The starting design is a 68-residue minibinder of two helices, set against a mostly helical surface of a DED domain-containing protein from Bacilli.

Target sequence: MANLKRNMIELVTDVKEGELVTKKYLTPPFIPLTVVYTAIDLISEIEKENKASEKDLIDKLIDFVAKDLYKEQFSKDELINGLHAPDAIGVLQAQIMFIAQGQQSDETKKFLEKKN

Starting design: SQEEIELLERLIRKLERIRRASARKMAEYAREHGGDTTGIRYRMYDLPYQASKAQASIFRAELAALKS

Computed backbone of the complex, before any changes:
Amino acid sequence: MANLKRNMIELVTDVKEGELVTKKYLTPPFIPLTVVYTAIDLISEIEKENKASEKDLIDKLIDFVAKDLYKEQFSKDELINGLHAPDAIGVLQAQIMFIAQGQQSDETKKFLEKKN
Amino acid sequence: SQEEIELLERLIRKLERIRRASARKMAEYAREHGGDTTGIRYRMYDLPYQASKAQASIFRAELAALKS
């Protein structure tokens, strides 16, 4: 149980007096193989798109992360509004890479170290 | 089981096709844009490239274990 890998995402929930208020979410403690199959279908779909707008491609990533990976611990709107726009693509892509290779983000490692 | 072996082999073939197609599109994009790899379209092809490469490696290890 302690050896199951989890990943973390941090979403901005409010801005108060120039300070960011955030909430941190972890992937579920158990991720079934069906999530991996869904991710494979997603990357196949992204690879095949020649004319999809940037928005359409980003929406696909958002749908997977919110619904399939984090199991609706936050809504799609909370995800869209909680990511700093210049960083958003990289953050979403890192969540897909976690599924594909089990690589925890540096932020996840730091967060889990504090809890221990 | 033989069914698991056949499934993994099909998945690996699919992932390799995705990896190669993604690599080709990344190379085409870079050529058309003077070697620029910072564009969102390039990054969107890099995702299926890296993800398929990584997942195929994991499935190859599982396949080898099943055949041992």

On the binder's first helix, L11, L15 and I18 rest against target Y37, I40, S44 and E47, while K14 and K25 form salt bridges with target D41 and E47, respectively. The second helix lays M44, L47, P48 and A51 across a hydrophobic patch that includes target I43, I46, L57, L61, I96 and M97. Binder R41 and Y45 hydrogen-bond to the backbone of the target loop running from E49 to S53.

All structures and effects described here are computational predictions, and none has been checked by experiment. Each round makes one substitution in the parent sequence, meaning the best design so far, and is judged against it.

## Round 1: position 51

Changing A to L at position 51, on the second helix, is expected to help greatly. Alanine reaches only target I43, whereas leucine also meets target M97 and A100, probably filling hydrophobic space that a methyl group leaves open. The gain comes even though binder K25 loses its salt bridge. L51 enters the parent sequence.

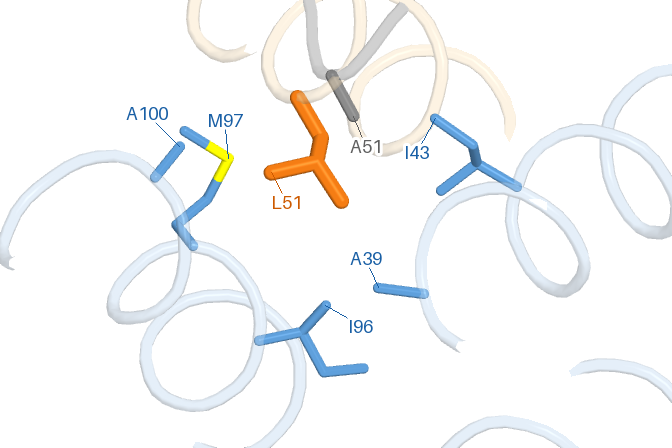
A to L at position 51 near target I43, M97 and A100, with the old side chain gray, the new one orange and target residues blue. Here and below, any dashes link polar atoms that lie close in one sampled model; only those that persist from model to model count as bonds in the text.

## Round 2: position 51

With L to I at position 51, the design falls far behind in the prediction. Isoleucine keeps leucine's partners and adds target I96, although binder I58 loses touch with target A100. The contacts alone hardly explain so large a drop. Branching next to the backbone may suit the helix and this space less well, and leucine stays.

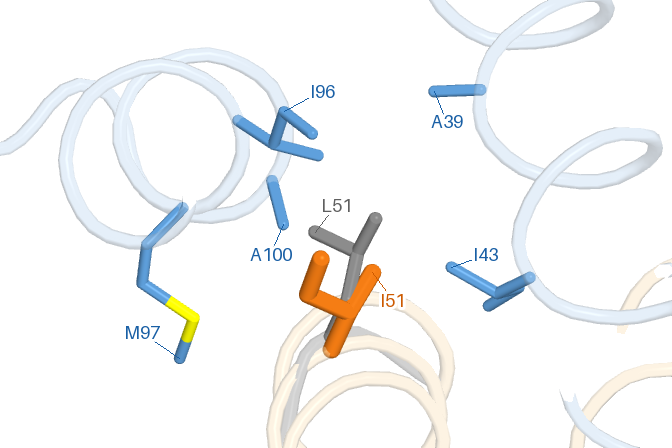
L to I at position 51, beside target I43, I96, M97 and A100.

## Round 3: position 25

Substituting K to E at position 25, on the first helix, is predicted to be very damaging. Lysine hydrogen-bonds to target N50 and the backbone of target E47, while glutamate finds no lasting partner. It cannot donate those bonds, and its negative charge is probably unwelcome near target E47 and E49.

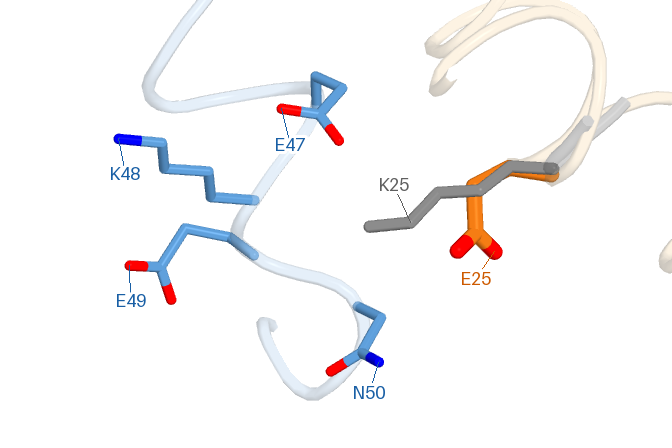
K to E at position 25, with target E47, E49 and N50.

## Round 4: position 25

The substitution K to F at position 25 ranks lower than the parent sequence. The ring only grazes target N50, and lysine's hydrogen bonds disappear, as does the bond from binder Y45 to the target loop. Since both an acidic and a neutral replacement hurt, the site appears to need a hydrogen-bond donor. K25 is retained.

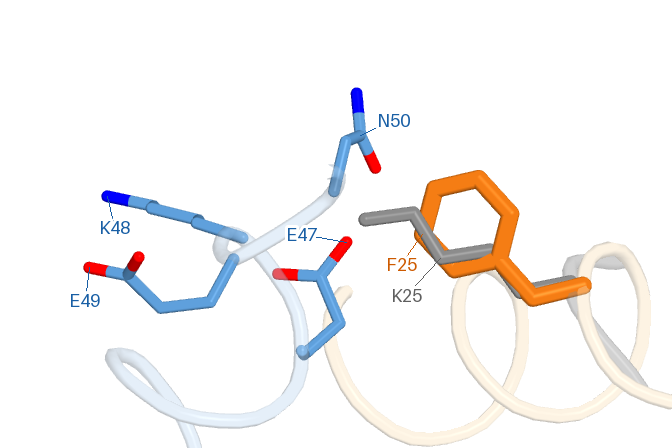
K to F at position 25, near target E47 and N50.

## Round 5: position 48

A design carrying P to M at position 48 is predicted to bind much more weakly. Methionine touches the same target residues as proline, I43, I46 and E47, but binder Y45 loses its loop hydrogen bond and binder L51 leaves target A100. A long side chain may crowd a spot where the second helix runs close to the target.

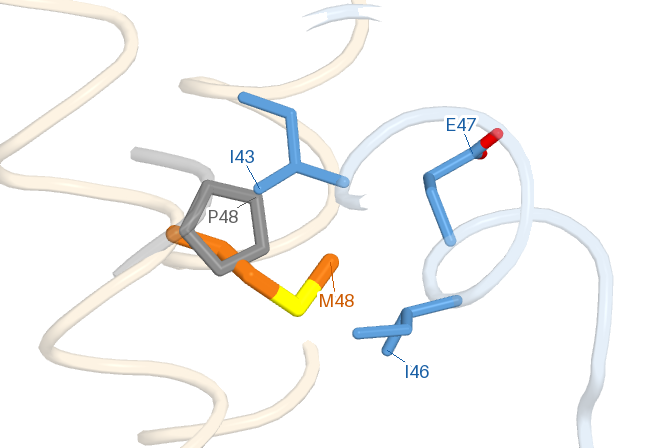
P to M at position 48, facing target I43, I46 and E47.

## Round 6: position 45

Changing Y to E at position 45 is expected to hurt badly. Tyrosine hydrogen-bonds to the backbone of target E49, whereas glutamate merely brushes target I46 and E47, and binder M44 also loses target I46. The shorter, negatively charged side chain seems poorly matched to this acidic edge, so tyrosine remains.

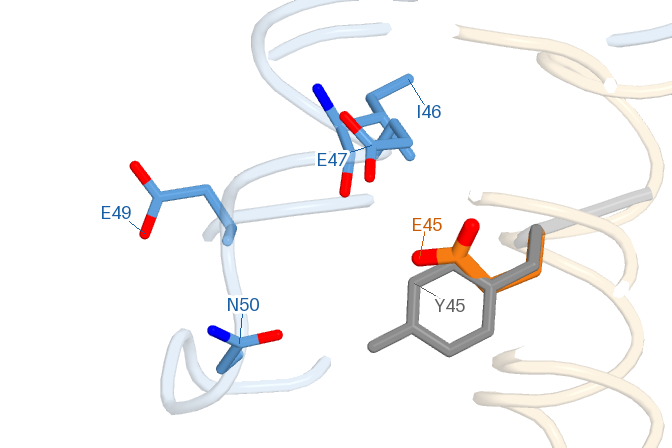
Y to E at position 45, with target I46, E47 and E49.

## Round 7: position 62

The substitution E to N at position 62 is predicted to be tolerated, with essentially no change in rank. Neither side chain, late in the second helix, holds a contact with the target, which probably explains why removing the charge matters so little. The parent sequence keeps glutamate.

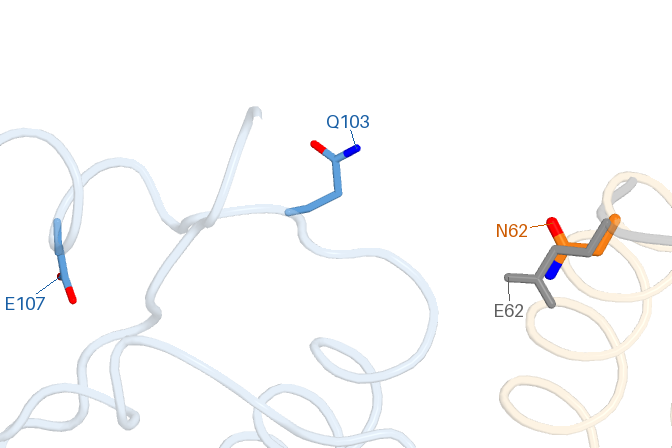
E to N at position 62, shown with target Q103 and E107.

## Round 8: position 59

Exchanging F to L at position 59 puts the design far behind in the prediction. Phenylalanine lies only lightly against target V36 and I40, and leucine loses even that. The penalty is larger than such faint contacts would suggest. The ring may cover the edge of the hydrophobic patch or support the binder's own fold.

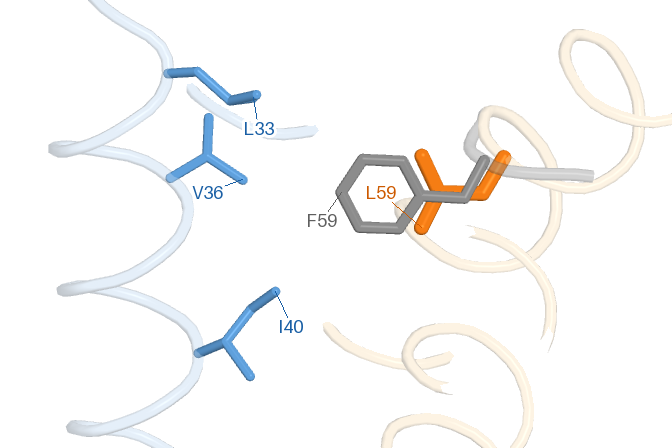
F to L at position 59, near target L33, V36 and I40.

## Round 9: position 62

With E to D at position 62, the design ranks about level with the parent sequence. The shorter acid, like glutamate, stays clear of the target. Binder L51 slips away from target A100, as it does in round 7, without evident cost. The substitution is not carried forward.

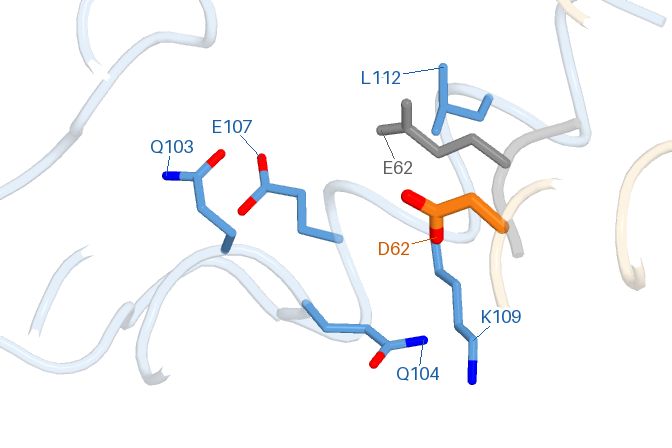
E to D at position 62, shown with target Q103, E107 and K109.

## Round 10: position 55

Substituting Q to R at position 55 is predicted to weaken binding. Arginine preserves glutamine's contact with target V36, reaches target A100 and hydrogen-bonds to the backbone of target I99 and A100. Meanwhile, binder I58 loses target A100. The new bonds may not repay the cost of confining a long, charged side chain beside a nonpolar surface, and glutamine stays.

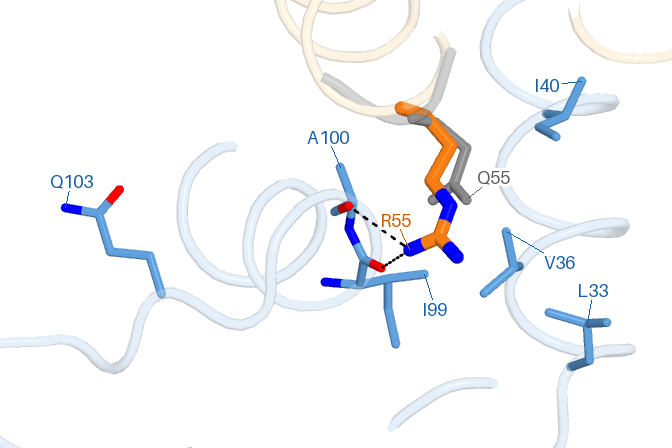
R in place of Q at position 55, with target V36, I99 and A100.

## Round 11: position 62

Changing E to W at position 62 makes no appreciable difference in the prediction. Even this large ring gains no hold on the target. Amide, acidic and aromatic side chains all fare alike, suggesting that the position lies outside the working interface. The parent sequence is unchanged.

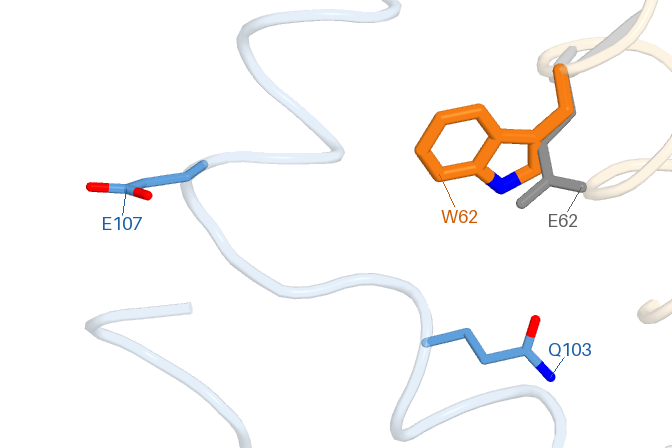
E to W at position 62, shown with target Q103 and E107.

## Round 12: position 48

The substitution P to N at position 48 ranks far lower. Asparagine keeps target I43 and I46 and donates a hydrogen bond to the I43 backbone, but it gives up target E47, and binder Y45 loses its loop bond. Partly burying an amide in a tight, greasy spot probably costs more than the new bond returns.

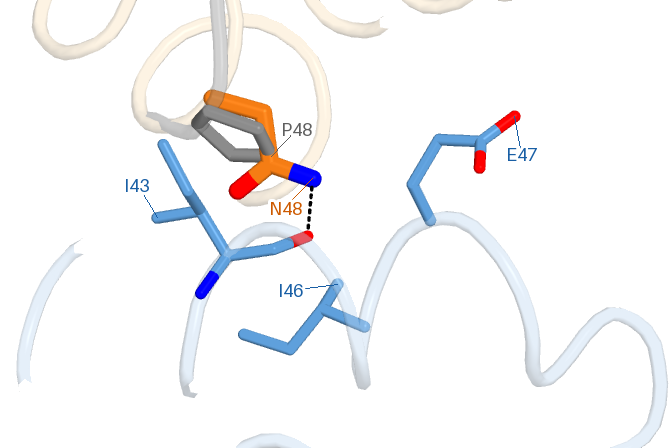
P to N at position 48, beside target I43, I46 and E47.

## Round 13: position 48

With P to A at position 48, the design comes out ahead in the prediction. Of proline's partners, alanine keeps only target I43, but binder I40 now reaches target I58 and binder L47 reaches target L61. Alanine probably relieves the helical strain of proline without the bulk of methionine or the polarity of asparagine. The Y45 loop bond is lost here too, so that loss alone cannot explain rounds 5 and 12. A48 joins L51 in the parent sequence.

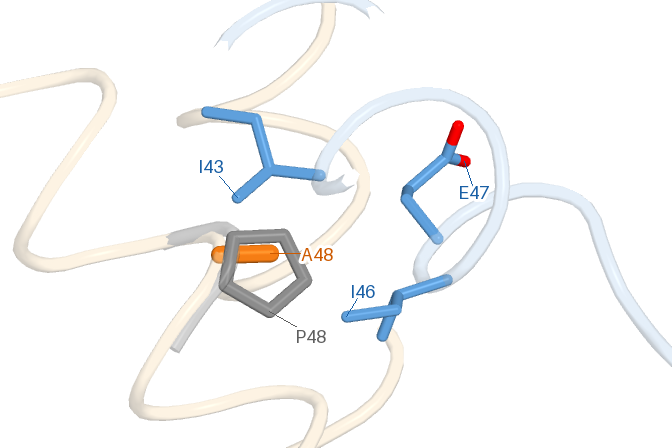
P to A at position 48, facing target I43, I46 and E47.

## Round 14: position 47

A design with L to F at position 47 is predicted to bind more tightly. Leucine sits among target L61, Q93, I96 and M97, and phenylalanine keeps these while extending to target I43 and I46. The ring appears to fill the hydrophobic groove between the target's helices more completely. Binder Y45 also regains its loop bond, and F47 is carried forward.

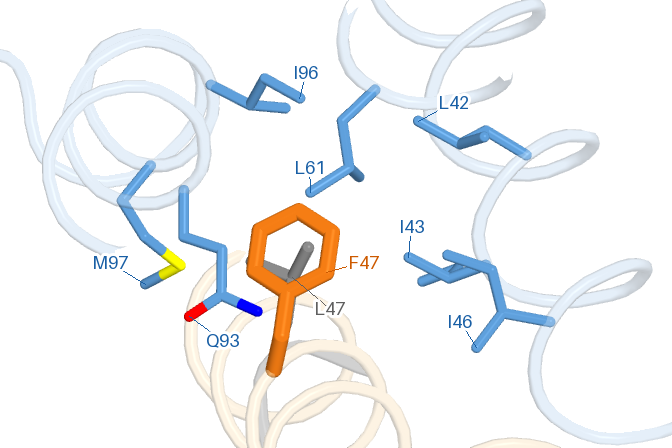
L to F at position 47, among target I43, I46, L61, Q93, I96 and M97.

## Round 15: position 47

Changing F to I at position 47 is expected to hurt. Isoleucine retains only target Q93, losing all the ring's hydrophobic partners, and the backbone hydrogen bond from binder R43 to target Q93 goes too. Nonpolar character seems insufficient without the reach to enter the groove, so phenylalanine stays.

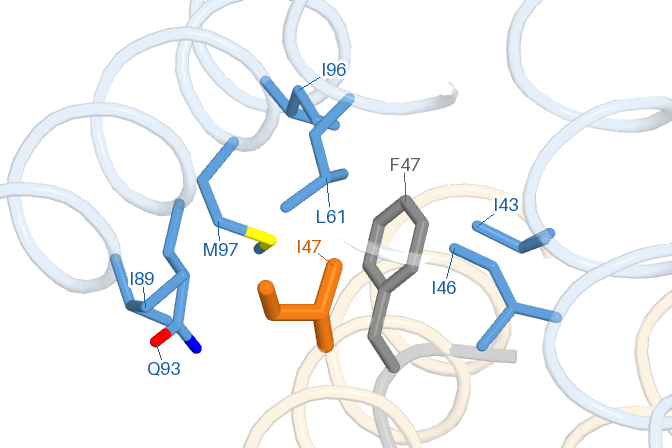
F to I at position 47, with target I43, I46, L61, Q93, I96 and M97.

## Round 16: position 51

The reversion L to A at position 51 is predicted to be highly damaging. Alanine holds target I43 but not M97, and binder I18 and F47 both lose target I43. The return of the binder's K25 salt bridge does not compensate. Leucine thus still matters with A48 and F47 present, probably by completing the hydrophobic cluster, and it is kept.

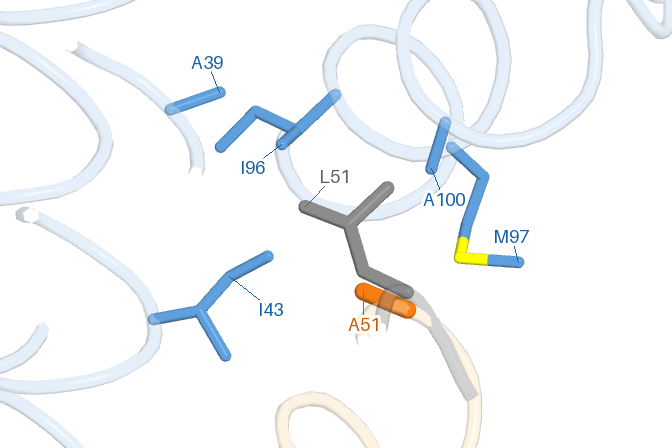
L to A at position 51, near target I43, M97 and A100.

## Round 17: position 43

Substituting R to W at position 43 leaves the design far behind in the prediction. Arginine lies along target I89, with its backbone hydrogen-bonded to target Q93. Tryptophan only skims both residues, and binder M44 loses target I58. The rigid ring presumably cannot follow the surface as a flexible chain does, and R43 remains.

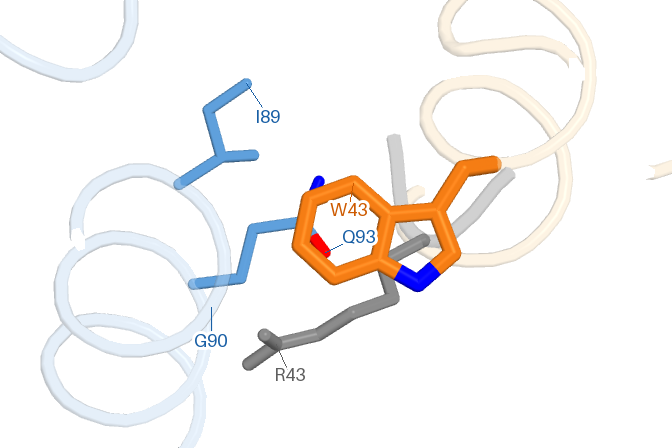
R to W at position 43, beside target I89, G90 and Q93.

## Round 18: position 59

The substitution F to I at position 59 ranks lower. In the current parent sequence, phenylalanine rests against target L33, whereas isoleucine has no persistent partner. Together with round 8, this suggests that the smaller aliphatic side chains cannot span the gap to the target.

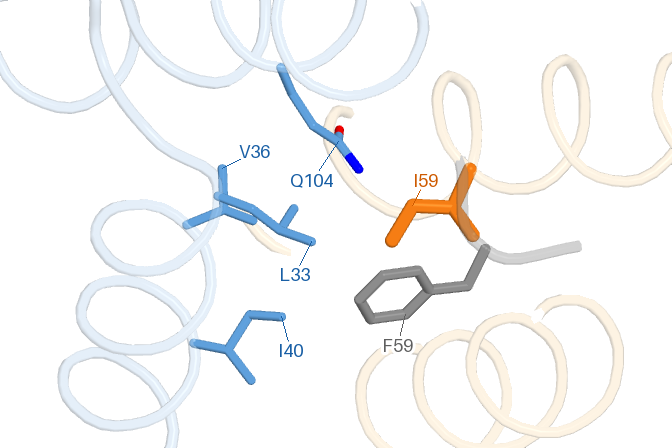
F to I at position 59, near target L33, V36 and I40.

## Round 19: position 55

Changing Q to I at position 55 is predicted to be tolerated, leaving the rank about the same. Isoleucine keeps target V36 and trades target A100 for I40. Binder F59 shifts from target L33 to I40, and binder Y45 loses its loop bond. Gains and losses appear to cancel, and glutamine is retained.

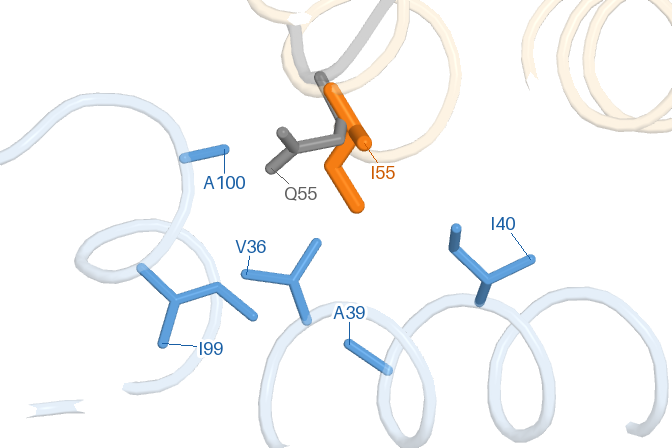
Q to I at position 55, with target V36, I40 and A100.

## The resulting design

The best design is that of round 14, combining A to L at position 51, P to A at position 48 and L to F at position 47. It ranks far higher than the starting design, and its interface is predicted with confidence.

Final sequence: SQEEIELLERLIRKLERIRRASARKMAEYAREHGGDTTGIRYRMYDFAYQLSKAQASIFRAELAALKS

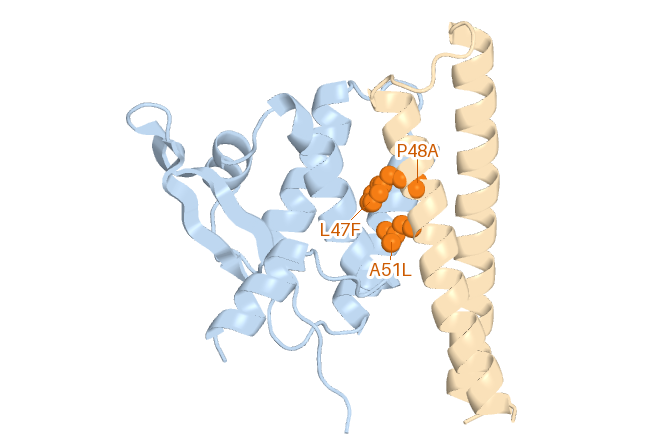
The final complex, with the target pale blue, the binder pale orange and the side chains that differ from the start as orange spheres.

## What the target asks of a binder

The predictions favor a second helix closely shaped to the hydrophobic groove around target I43, I46, L61, I96 and M97. An aromatic ring at binder position 47 and leucine at 51 carry this core, with isoleucine a poor replacement at either. Between them, position 48 does best with alanine and poorly with longer or polar side chains.

At the rim, the predictions favor lysine at binder position 25 and tyrosine at 45, both donating hydrogen bonds near target E47 to N50, where acidic substitutions should be avoided. They also prefer arginine to tryptophan at 43, and phenylalanine to leucine or isoleucine at 59. Position 55 accepts glutamine or isoleucine but disfavors arginine, while position 62 is indifferent to every change tried. Binder L11, K14, L15, I18, I40, R41 and M44 also line the interface, but their preferences remain untested. Throughout, added contacts or hydrogen bonds are no assurance of a predicted gain, and the size and shape of the side chain appear to count for more.